The target is a type II toxin-antitoxin system VapC family toxin from the TACK group.

Target sequence: MALILDTRFLIAHTFPPSDEGRRSIANFLSRISKEKLIIPSIVITEFMRVAGTRLGAEQARIKLKLWTARGAGVLSVDEETAFPAGELALRHKDIPIADVIIGAVAKQHKAAIITDDPHFKILNLKTVWYKRPDPISDRIEI

Starting nanobody, numbered sequentially along the chain: DVQLVESGGGLVQPGGSLRLSCAASESILLYEEMAWYRQGPGEQRELVAVITGRTVAAYADSVKGRFTISRDNAKNMVYLLMSNLRPEDTAVYYCNRDPVSPWGQGTQVTVSS

All structures and outcomes here are computed predictions, not measurements, and real binding may differ.

## Mutant 1

What does P99V+V100N+S101G do to the nanobody's affinity?

It reduces predicted affinity. In CDR3, V99 keeps proline's contacts with target F15 and L55, but N100 loses the packing against target F15, and G101 loses the hydrogen bond to target R22. Either loss could contribute.

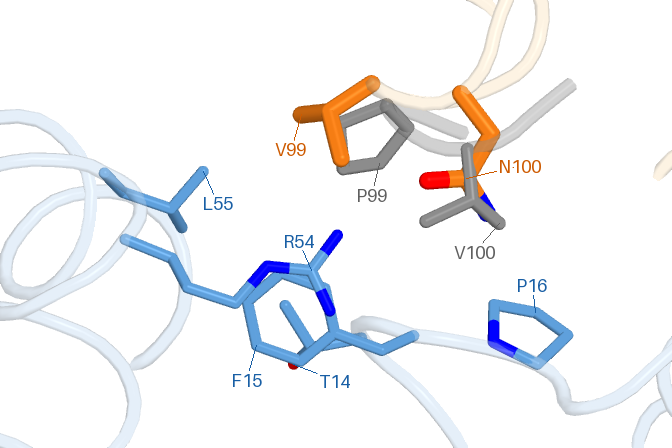
P99V+V100N near target F15, P16, R54 and L55, with old side chains gray, new ones orange and target residues blue. Only one of the repeated predictions is pictured each time, with dashes for its possible hydrogen bonds; a bond that most other predictions lack is treated as absent in the text.

## Mutant 2

How does E33R stack up against the working design, still the starting sequence?

It falls far behind on predicted binding. E33 in CDR1 forms salt bridges with target K63 and R70. Arginine would probably repel both, although the mutant cannot be placed reliably.

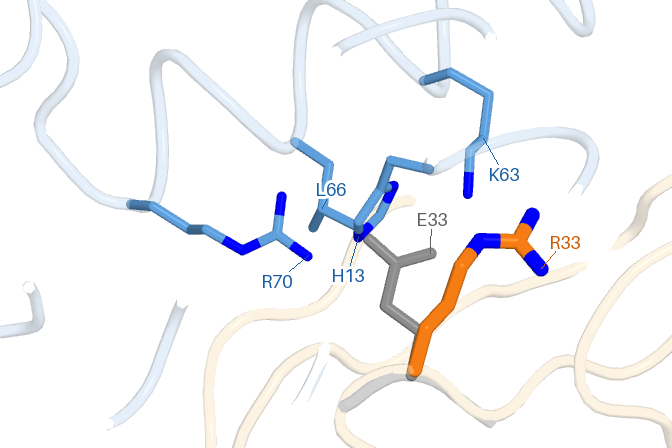
E33R overlaid on the working design's pose, near target H13, K63, L66 and R70.

## Mutant 3

V100Y binds better than the working design: agree or disagree?

Disagree; it is predicted to bind far worse. Tyrosine still meets target F15, but binder D98 loses contact with target P16, and binder E32 with target L29. The bulky ring may shift the binder.

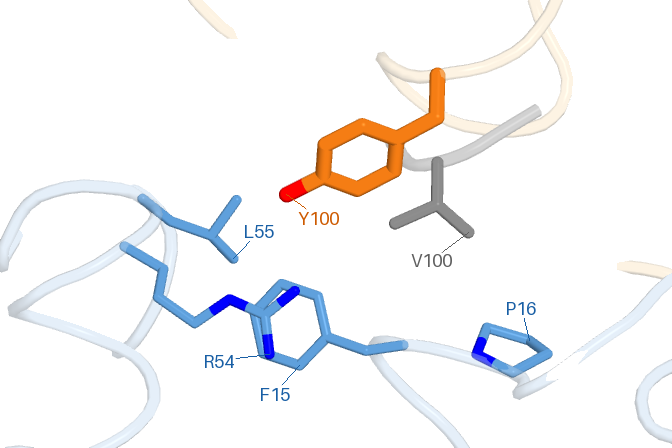
V100Y near target F15, P16, R54 and L55.

## Mutant 4

Is binding increased, decreased or unchanged by V100L?

Predicted binding is decreased. Leucine rests against target F15 as valine does, so the contacts do not explain the drop. Valine's compact shape may simply fit better.

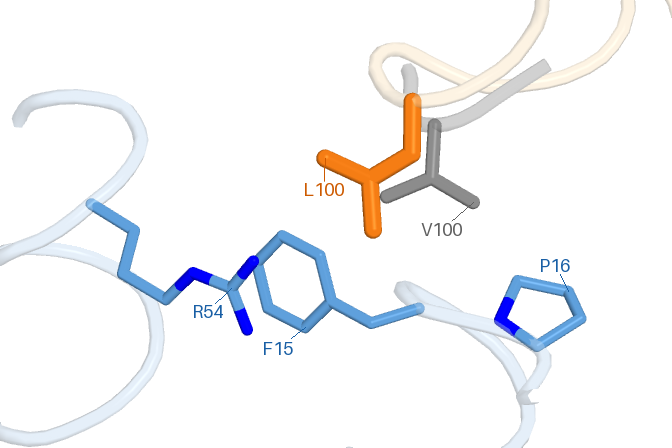
V100L beside target F15, P16 and R54.

## Mutant 5

What does T52A do to affinity?

It raises predicted affinity and joins the working design. Alanine keeps this CDR2 position against target L66, while CDR1 rearranges its contacts. Binder L29 gains target R23 and A26, binder Y31 trades target R22 for A26, and binder E32 loses target H13 and L29. The smaller side chain may let the loops settle more favorably.

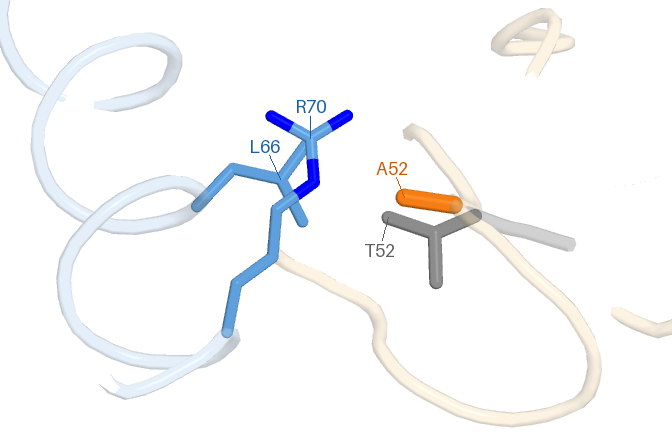
T52A beside target L66 and R70.

## Mutant 6

How does E32M+A52Y+R97I compare with the working design?

It is far behind in modelled binding. No reliable complex emerges, so the cause is uncertain. The mutations remove the charges behind two salt bridges, binder E32 to target R22 and binder R97 to target D19, and tyrosine may crowd target L66.

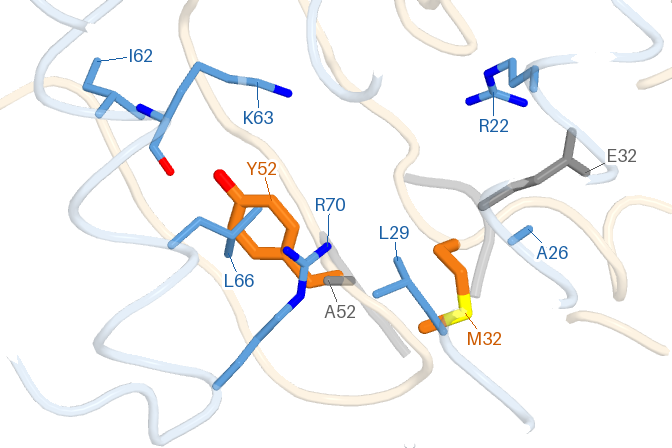
E32M+A52Y overlaid on the working design's pose, near target R22, A26, L66 and R70.

## Mutant 7

L29S+R54P+A57S makes a better binder: agree or disagree?

Agree; predicted binding improves, and all three mutations carry forward. In CDR1, S29 gives up leucine's packing against target R23 and A26, only grazing the latter. In CDR2, position 54 has no lasting target contact before or after, while S57 brushes target A69 as well as L66. These contacts do not explain the gain, and no single mutation can take credit.

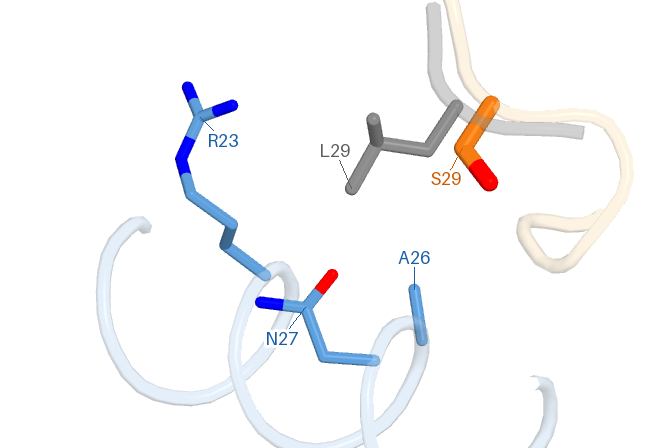
L29S near target R23, A26 and N27.

## Mutant 8

Does A52F+A58Y+D98T leave binding increased, decreased or unchanged?

Computed binding is greatly decreased. Both CDR2 alanines lie against target L66, whereas F52 reaches target R70 and Y58 reaches target I62 and K65. In CDR3, T98 loses the salt bridge to target R22. Added bulk and lost charge are both plausible causes.

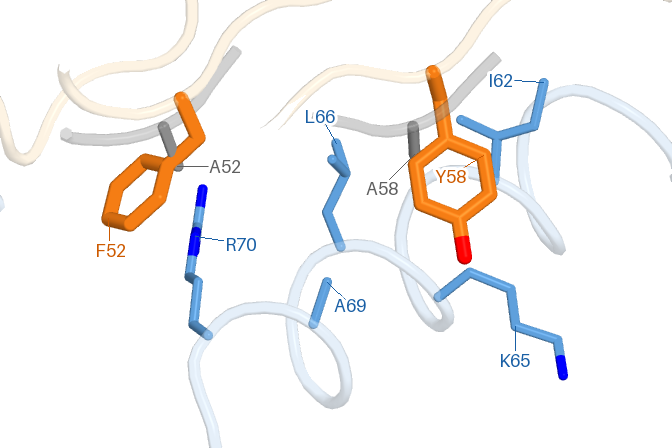
A52F+A58Y near target I62, K65, L66 and R70.

## Mutant 9

What happens to affinity with D98K?

Predicted affinity drops sharply. Aspartate lies against target P16 and pairs with target R22, while lysine only skims R22. Binder P99 also loses target F15. Binder E32 gains a salt bridge to R22, but that apparently cannot offset reversing the charge beside this arginine.

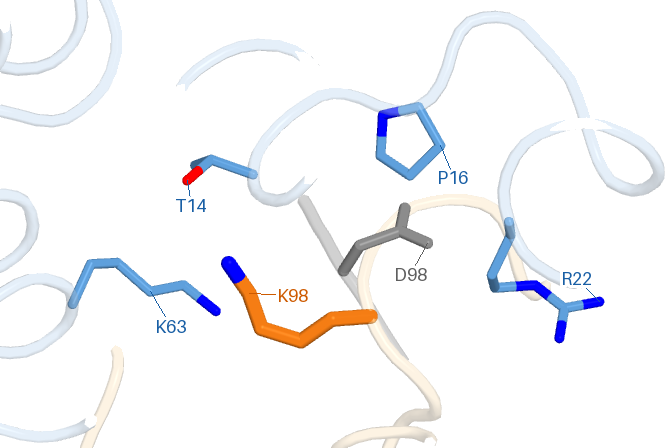
D98K near target T14, P16, R22 and K63.

## Mutant 10

Where does A58Y alone stand against the working design?

It is behind on predicted binding. Position 58 moves its contact from target L66 to I62, and binder E33 and A52 also lose L66. This suggests that the ring props the binder away from the target helix.

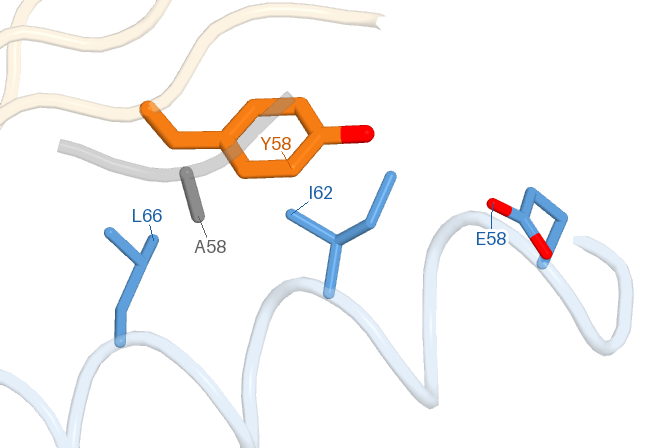
A58Y near target E58, I62 and L66.

## Mutant 11

Would you agree that Y31D+A52V+V100P improves binding?

No; it is expected to bind far worse. Binder Y31 spreads across target A26, L29, S30 and S33, whereas aspartate only grazes S30. P100 loses target F15, while V52 keeps target L66 and adds R70. Lost packing in CDR1 and CDR3 probably matters, though the effects cannot be separated.

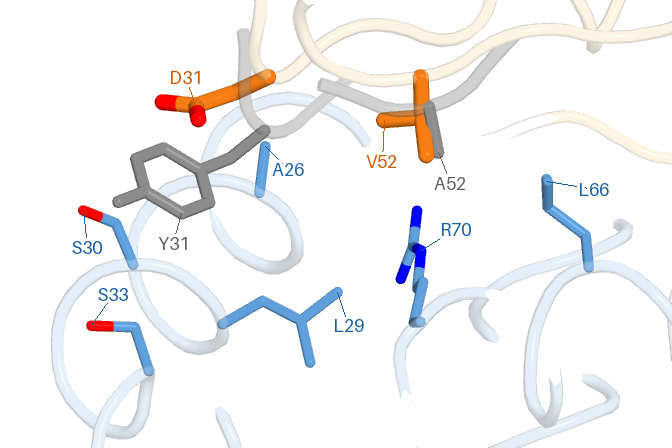
Y31D+A52V near target A26, L29, S30, S33, L66 and R70.

## Mutant 12

How would you classify binding after G53L: increased, decreased or unchanged?

Predicted binding is about unchanged, and the working design keeps glycine. Neither residue at this CDR2 position makes lasting contact with the target, which may explain the tolerance. Binder E33 loses its packing against target R70, at little apparent cost.

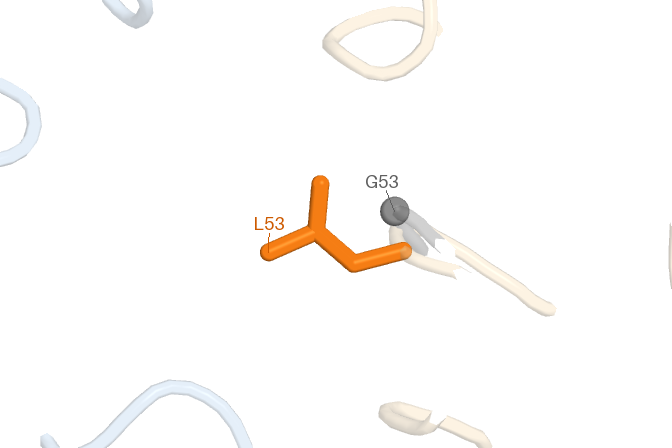
G53L, with no target residue close enough to draw.

## Mutant 13

What does E33M+D98S+S101Y do to affinity?

It greatly reduces predicted affinity. The mutant has no dependable placement, but the replaced residues suggest why. Binder E33 and D98 supply salt bridges to target K63, R70 and R22 that neutral side chains cannot make, and binder S101 hydrogen-bonds to R22.

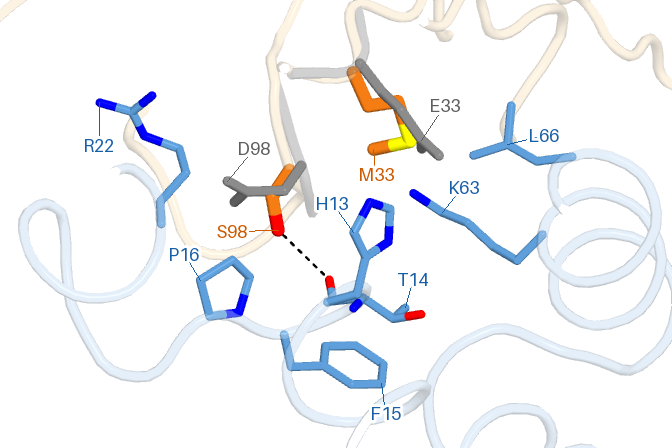
E33M+D98S with target H13, P16, R22, K63 and L66.

## Mutant 14

How does A58H+R97V+S101R measure up to the working design?

It trails far behind in computed binding. H58 keeps target L66 and adds I62 and K65. V97 loses the salt bridge to target D19. R101 takes that bridge over, but puts positive charge beside target R22 in place of a hydrogen bond. Binder Y31 also loses most of its helix packing. Any of these changes could contribute.

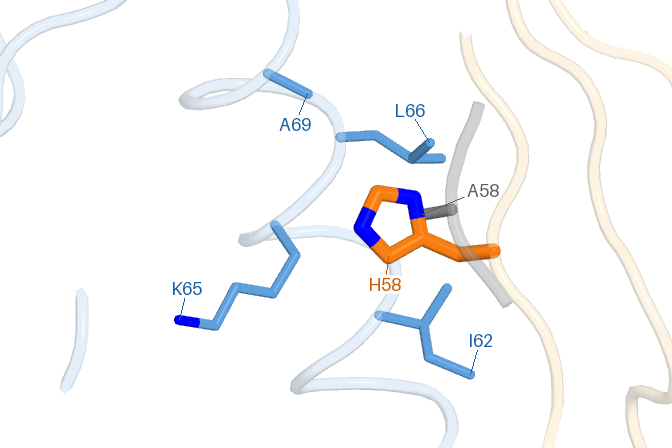
A58H near target I62, K65, L66 and A69.

## Mutant 15

A58M+R97Q+S101W binds better than the working design: agree or disagree?

Disagree; predicted binding is far worse. M58 touches target K65 and L66, but binder E33 and A52 lose L66, again suggesting crowding. Q97 hydrogen-bonds to target R22 but forfeits the bridge to target D19, and W101 loses serine's bond to R22.

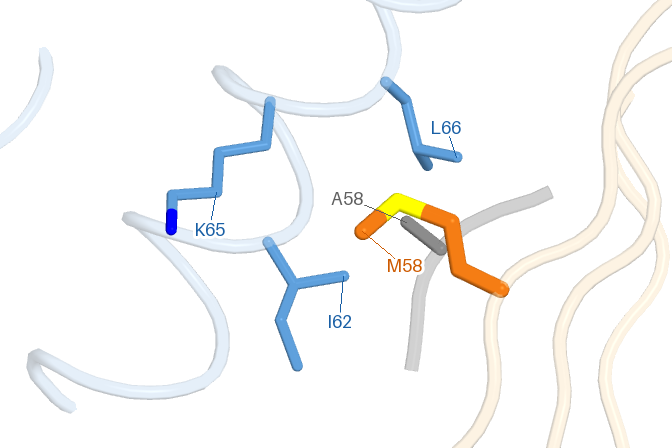
A58M near target I62, K65 and L66.

## What the target wants

The best design overall carries L29S+T52A+R54P+A57S. It has a confidently modelled interface and is predicted to bind far better than the start.

Final sequence: DVQLVESGGGLVQPGGSLRLSCAASESISLYEEMAWYRQGPGEQRELVAVIAGPTVSAYADSVKGRFTISRDNAKNMVYLLMSNLRPEDTAVYYCNRDPVSPWGQGTQVTVSS

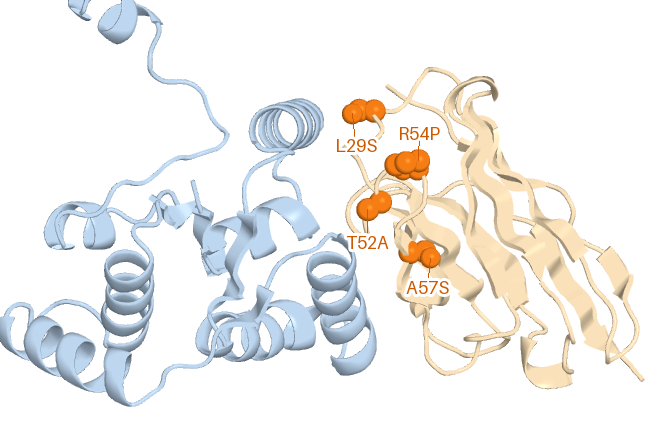
The final complex, with the target pale blue, the binder pale orange and side chains that differ from the start as orange spheres.

The predictions favor acidic binder residues facing the target's positive charges: E33 against K63 and R70, and D98 against R22. Reversing either charge is very costly. They also favor alanine at binder positions 52 and 58, against target L66, and valine at 100, against target F15. Larger residues fare worse at all three and are best avoided.

Other preferences rest only on combined mutations. These support keeping binder Y31 along the target helix from A26 to S33, R97 paired with target D19, and S101 hydrogen-bonded to target R22. Binder S29, P54 and S57 are favored as a group, despite making little direct contact.